Side-chain swaps in a minibinder against a Chitinophaga DUF5017 domain-containing protein

Target sequence: MKTVLIILSILTMTVSCKKEPKLDTPDFNLTASSVTFEAGKEGQFDFEGTAGIISFYSGETGFEYAPPGTAGSVNKSVTVKGYSDARPTKFTYTYAAKGTYKAFFVAKNVNIYAGKEVVRAITVTVTD

Starting binder: GEPFEEGERNLTLSEMAEVLAERMEMIVNNADDDDPERRRRDYEILKDLYQQVRERLEEQEAAQ

The two are predicted to dock like this:
């Protein structure tokens, strides 16, 4: 019944499409779903994998992640990994004010014809 | 914990242009350490990709 899936896979390997080269989805994951930091002191996020570019949205005013297509959003981020071959396993950031923030890491791979991204969320509790 | 709002998606042409422009800015602003020949070559590649993506984006917008 589902032999068509195997045939499509084979056809994909044999059909050359000049506009659409393969690009891997970023293999990027956080090691936790929540963290607790002290205000004014450096906090650390731990992660596995990597991507071409990794950006951080702290969830503070002006630095909130907005999903694509959200009207009027102006995304501001902090670079976790920009251009380089580095494979960082951690990122440090200092929150100034106590509160609860919904932070996001956005990992992207881009080549000549395509781009892929993954979004990972984490809840940050900041205490005095 | 709260549910993760995670996802995977393909980027639009507009978003690809933004990512490529950001990478070019990182090279110009010395975001990396020192391999100047590699930086120059990579900047040229990124600039070419950016122009191609911008042309396709503009053609797409003009057709709509």
């Amino acid at each position: 019944m589902k032999t068509v899936l195997i045939i499509l896979s084979i056809l994909t390997m044999t059909v050359s499409c000049k506009k659409e080269p393969k690009l891997d989805t970023p293999d990027f994951n956080l090691t936790a779903s929540s963290v607790t930091f002290e205000a004014g002191k450096e906090g650390q996020f731990d992660f596995e994998g990597t991507a071409g570019i990794i950006s951080f949205y702290s969830g503070e005013t002006g630095f909130e992640y907005a999903p694509p297509g959200t009207a009027g959003s102006v995304n501001k981020s902090v670079t976790v990994k920009g251009y380089s071959d580095a494979r960082p396993t951690k990122f440090t950031y200092t929150y100034a004010a106590k509160g609860t923030y919904k932070a996001f890491f956005v990992a992207k791979n881009v080549n000549i014809y395509a781009g892929k991204e993954v979004v990972r969320a984490i809840t940050v509790t900041v205490t005095d | 914990g709260e549910p993760f709002e995670e996802g995977e998606r393909n980027l639009t042409l507009s978003e690809m242009a933004e990512v490529l422009a950001e990478r070019m800015e990182m090279i110009v602003n010395n975001a990396d350490d020192d391999d100047p020949e590699r930086r120059r070559r990579d900047y040229e590649i990124l600039k070419d990709l950016y122009q191609q993506v911008r042309e396709r984006l503009e053609e797409q917008e003009a057709a709509q």

The site is a stretch of the target's strands and adjoining loops. A short binder strand pairs, backbone to backbone, with target Gly115 and Glu117. The binder's first helix lies across target Ile53, Lys108 and Val110, and its second reaches the loops carrying Tyr83 and Ile112. Every structure and binding effect described here is computed, not measured. Each variant is built on the best design so far, the incumbent, and compared with it.

1. F4Y and M26A. Binder Phe4, in the opening loop, rests on target Ala121; Met26, in the first helix, lies against target Thr79 and Gly82. The variant probably binds about equally well, by prediction. The pose shifts, Tyr4 meets target Pro67, and Ala26 has no lasting contact, suggesting that the methionine's packing is dispensable.

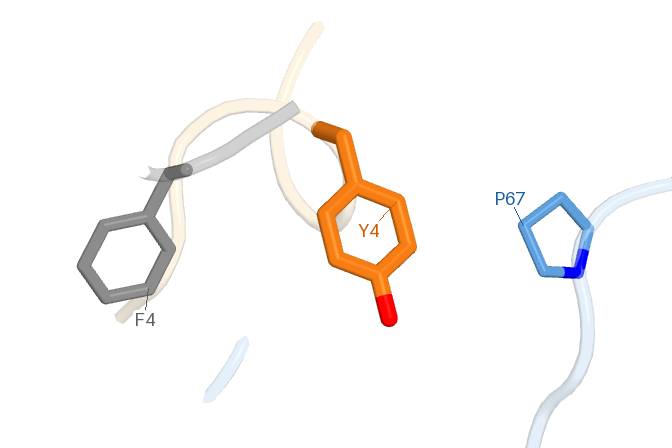
F4Y near target Pro67, with the old binder laid onto the new pose; old side chains are gray, new ones orange and target residues blue. Each close-up shows one of several predicted models, with close polar atoms joined by dashes; the text follows the consensus of the predictions, so the two can differ.

2. E5P and Q52R. Binder Glu5, in the same loop, forms a salt bridge with target Lys102; Gln52, in the second helix, grazes target Ile112. Predicted binding persists essentially unchanged. Pro5 settles against target Phe104 and Arg52 against Ile112, so new packing may offset the lost charge pair.

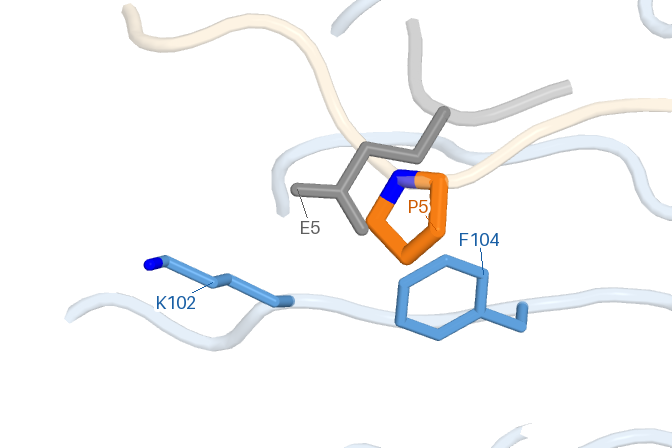
E5P with target Lys102 and Phe104.

3. E5R and R23N. Binder Glu5 pairs with target Lys102, and Arg23, in the first helix, leans on target Ile53. The modelled hold is about the same. Arg5 only brushes target residues 119 to 121, and binder Val19 leaves target Val110. Asn23 keeps Ile53 and hydrogen-bonds to the target's Tyr83 backbone, perhaps compensating. The starting design remains the incumbent.

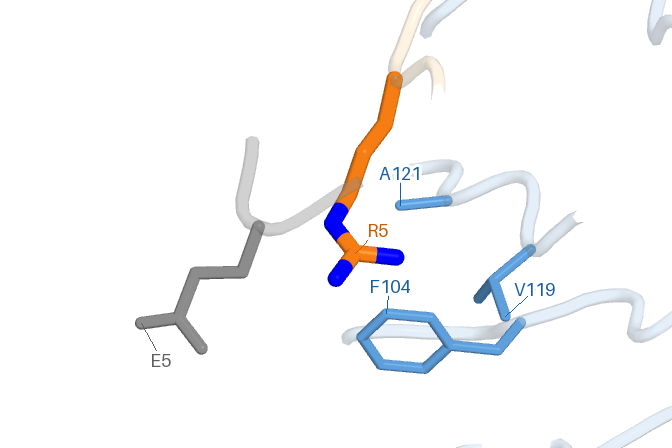
E5R with target Phe104, Val119 and Ala121, the old binder laid onto the new pose.

4. L11Q and E15N. Binder Leu11, on the strand, shares a backbone hydrogen bond with target Gly115 and covers residues 115 to 117; Glu15, in the first helix, skims target Pro68. The swaps leave the predicted hold looser. The variant cannot be placed reliably. Leucine may shield the strand pairing from water better than glutamine, though either swap could be responsible.

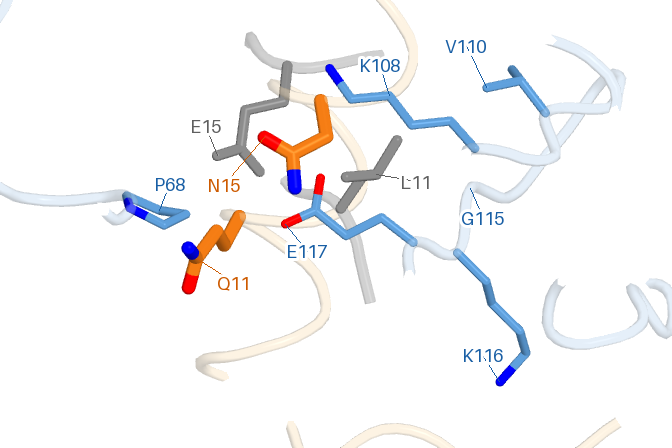
L11Q and E15N laid onto the earlier pose, near target Pro68 and Gly115 to Glu117.

5. V19S and Q52H. Binder Val19, in the first helix, touches target Lys108 and Val110, while Gln52 just reaches target Ile112. This variant is predicted to bind better and becomes the incumbent. Ser19 hydrogen-bonds to Lys108, as valine's side chain cannot, and His52 lies against Ile112. Binder Arg23 also gains hydrogen bonds to target Ser55 and the backbone of Ile54 and Lys81. The first helix seems better seated, but neither swap can be credited alone.

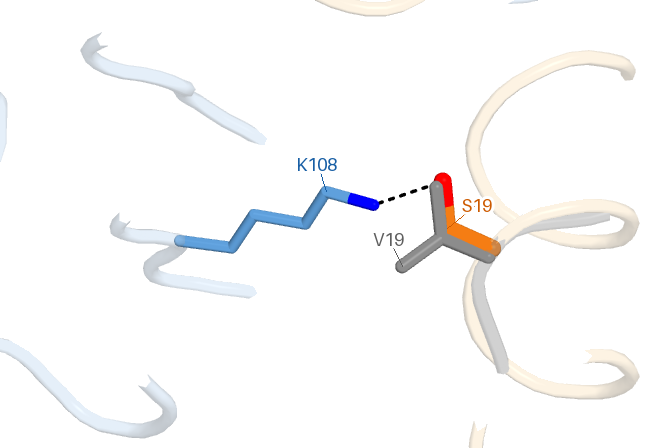
V19S with target Lys108, the old binder laid onto the new pose.

6. E22A and R56K. Binder Glu22, in the first helix, grazes target Tyr57 and Asn75; Arg56, in the second, rests on target Tyr113 and hydrogen-bonds to its backbone. Computed binding deteriorates. Neither new residue keeps a steady contact. Lysine retains the charge but lacks arginine's flat, multiply donating tip, which may be what this loop needs.

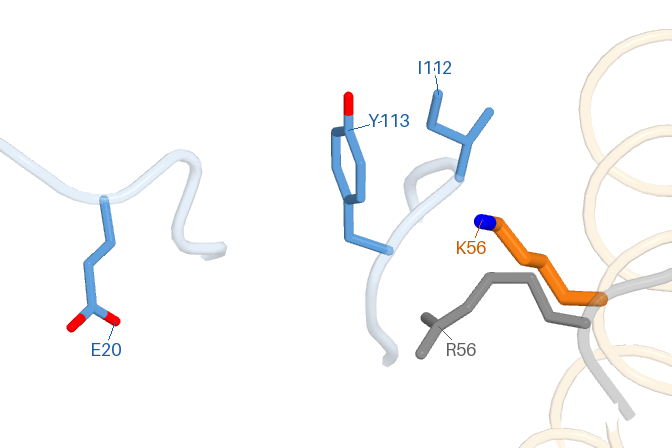
R56K with target Ile112 and Tyr113.

7. E5D and M26I. Binder Glu5 now contacts both Lys102 and Phe104 of the target; Met26 brushes target Ser77 to Thr79. The predicted hold is weaker. Asp5 loses the salt bridge, Ile26 scarcely reaches Thr79, and binder Arg23 gives up its bonds to the target backbone. Since other variants tolerate losing that salt bridge, disturbance around the first helix may matter more.

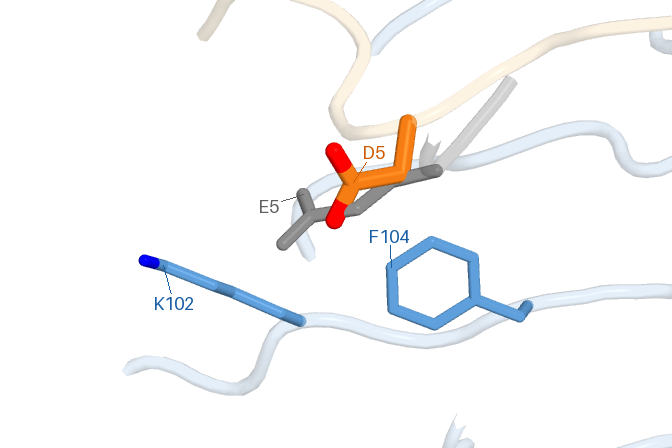
E5D with target Lys102 and Phe104.

8. F4R and M16Y. Binder Phe4 now has no lasting partner, whereas Met16, in the first helix, nestles against target Val110, Ala114 and Gly115. The swaps leave the modelled hold far looser. No dependable pose emerges. A rigid ring probably fits poorly where flexible methionine lies close to the target backbone.

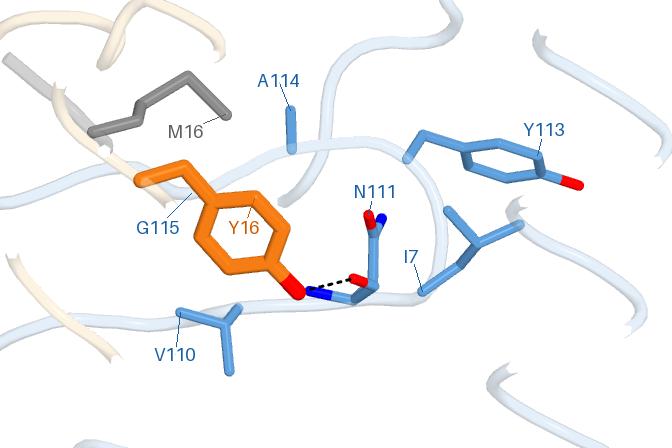
M16Y with target Val110, Ala114 and Gly115.

9. E6D and R23L. Binder Glu6, in the opening loop, lies along target Val119 to Ala121; Arg23 touches target Ile53 and bonds to Ile54, Ser55 and Lys81. The variant is expected to bind much worse. Its placement is uncertain. Leucine's side chain cannot hydrogen-bond, a likely cost, although shortening Glu6 may contribute.

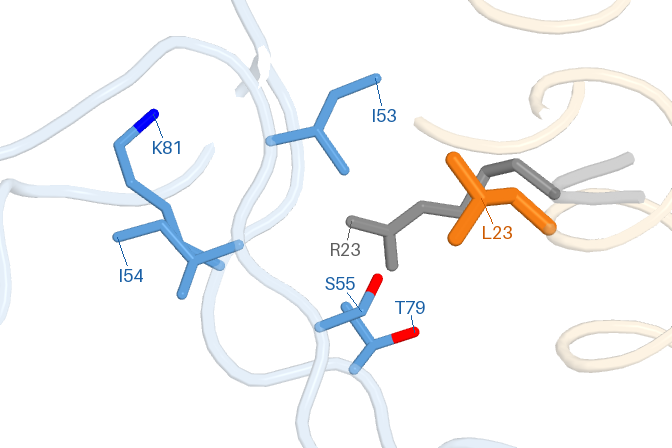
R23L with target Ile53, Ile54, Ser55 and Lys81.

10. L20Y and D42Y. Binder Leu20, in the first helix, sits on target Val110; Asp42, in the second, hydrogen-bonds to the target's Tyr83 and Ser84, close to the like charge of Asp85. Predicted binding deteriorates sharply. The complex has no convincing arrangement. Either tyrosine could crowd the interface, outweighing any relief of repulsion.

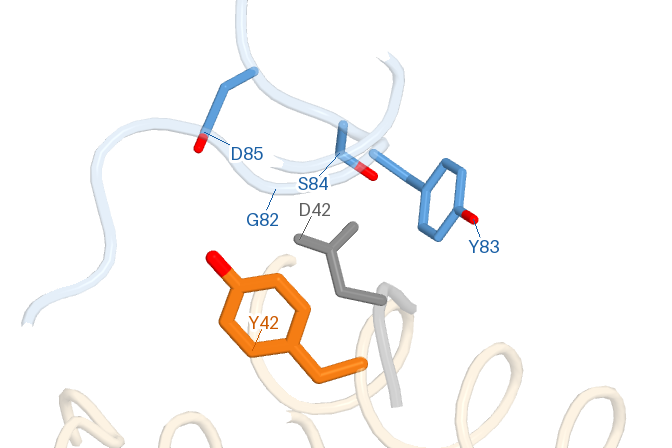
D42Y laid onto the earlier pose, beside target Gly82 to Asp85.

11. L13M and D42H. Binder Leu13, in the first helix, makes no steady target contact; Asp42 grips the target's Gly82 to Ser84 loop. The computed hold is far weaker. Again the pose is unreliable. Position 42 is the likelier cause, as a ring would struggle to reproduce the carboxylate's hydrogen bonds.

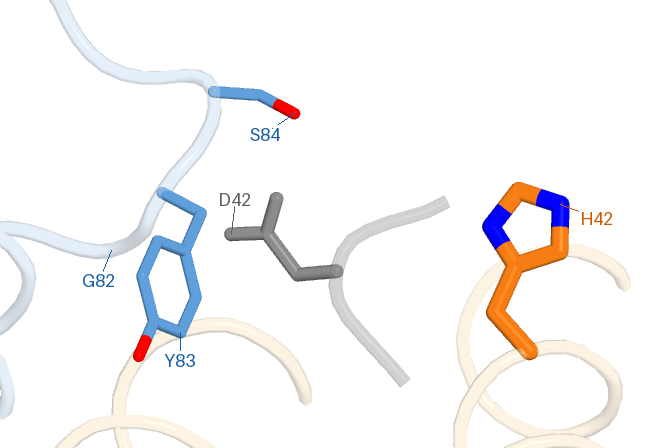
D42H laid onto the earlier pose, beside target Gly82, Tyr83 and Ser84.

12. E15L and R23W. Binder Glu15 skims target Pro68, and Arg23 anchors polar contacts around target Ser55. The swaps leave the predicted hold much looser. No trustworthy pose results. Tryptophan, like leucine, plausibly suits this polar spot badly, though the change at 15 is not excluded.

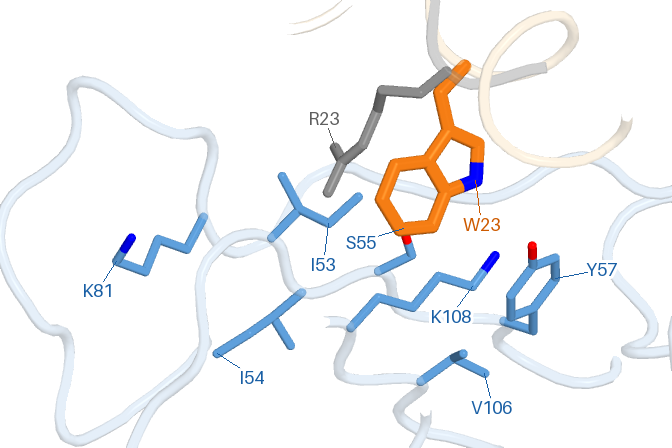
R23W laid onto the earlier pose, near target Ile53, Ser55, Lys81 and Lys108.

13. L20H and R56M. Binder Leu20 covers target Val110, and Arg56 bonds to the target's Tyr113 backbone. The variant probably binds far worse, according to the prediction. It finds no well-defined position. Histidine brings polarity to a hydrophobic contact and methionine removes a hydrogen-bond donor; both could hurt.

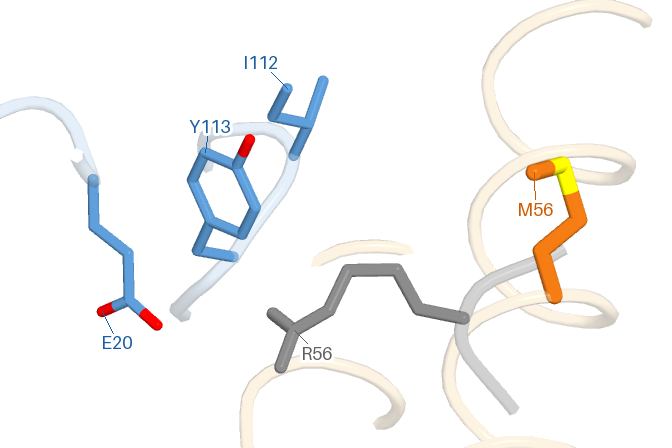
R56M laid onto the earlier pose, near target Ile112 and Tyr113.

14. L13E and M26Q. Binder Leu13 lacks a regular target partner, and Met26 lightly touches target Ser77 to Thr79. Modelled binding deteriorates. Glu13 makes no lasting contact and Gln26 only faint ones. Binder Leu49 gains target Ile112, but Arg23 and Arg56 lose their bonds to the target backbone, suggesting an indirect effect on how the helices sit.

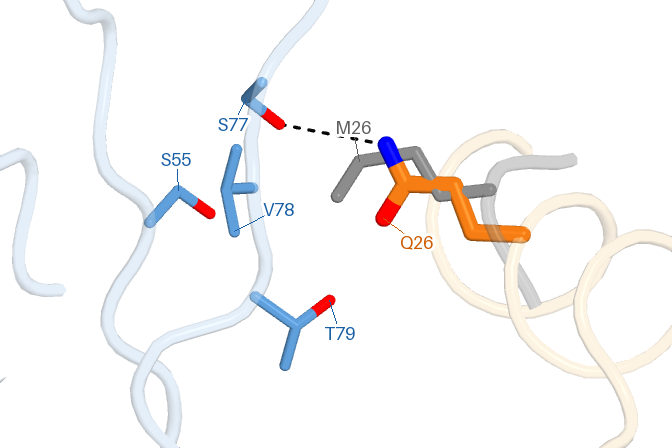
M26Q with target Ser55 and Ser77 to Thr79.

15. R23D and M26A. Binder Arg23 contacts target Ile53, Ile54, Ser55 and Lys81, while Met26 grazes target Ser77 to Thr79. The predicted hold is stronger, and this variant becomes the incumbent. Asp23 keeps Ile53 and Ser55 and forms a salt bridge with target Lys108; Ala26 remains marginal. Binder Glu18 and Glu22 gain hydrogen bonds to the target's Gly69 backbone and Tyr57, respectively, while Glu5 loses Lys102. An acid probably complements Lys108 better than arginine does, and the small alanine may help the helix settle.

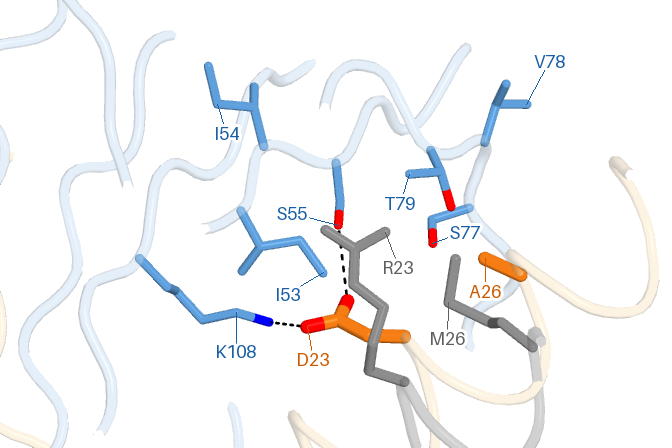
R23D and M26A with target Ile53, Ser55, Ser77, Thr79 and Lys108.

16. E5P and D42E. Binder Glu5 now rests on target Tyr65 and Pro67; Asp42 still bonds to target Tyr83 and Ser84, near Asp85. The swaps leave the computed hold tighter, and both are kept. Pro5 meets target Phe104, while Glu42 hydrogen-bonds to Ser84 and the Gly82 backbone and is no longer close to Asp85. Binder Ile27 and Arg39 gain bonds to target Thr79, although Arg38 and Arg39 leave Asp85 and Asp23 leaves Ile53. The longer acid may ease repulsion while preserving the grip, but proline's share cannot be separated.

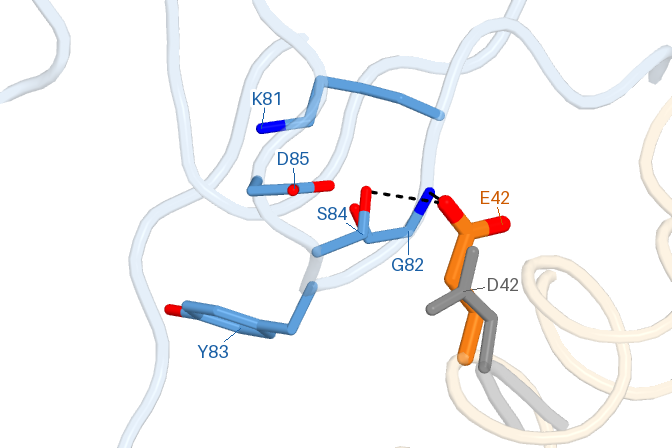
D42E with target Gly82, Tyr83, Ser84 and Asp85.

This last variant is the best overall, with a confidently modelled interface and far better predicted binding than the start. It carries E5P, V19S, R23D, M26A, D42E and Q52H.

Final binder: GEPFPEGERNLTLSEMAESLAEDMEAIVNNADDDDPERRRREYEILKDLYQHVRERLEEQEAAQ

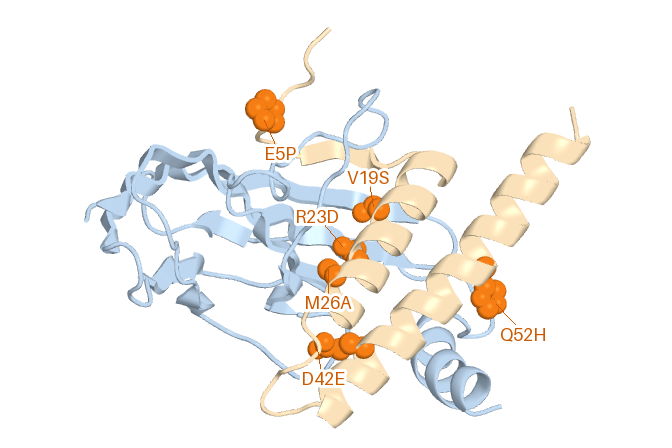
The final complex, target pale blue and binder pale orange, with side chains that differ from the start as orange spheres.

Because the swaps come in pairs, preferences at single positions are inferences. The predictions favor a binder that keeps its backbone pairing with target Gly115, Glu117 and Val119, with binder Arg9 meeting the charge of Glu117. They favor nonpolar, non-aromatic side chains at binder positions 11, 16 and 20, over the target's Val110 and Ala114 to Glu117. Target Lys108 is best served by a small hydroxyl at 19 and an acid at 23, with a small neighbor at 26. Proline at 5 suits target Phe104. On the second helix, the predictions favor an acid at 42, preferably glutamate, for the target's Gly82 to Ser84 loop, histidine at 52 against Ile112, and arginine at 56 for the backbone beside Tyr113. They argue against rings at 16, 20 and 42, hydrophobic residues at 23, and giving up Leu11 or Arg56.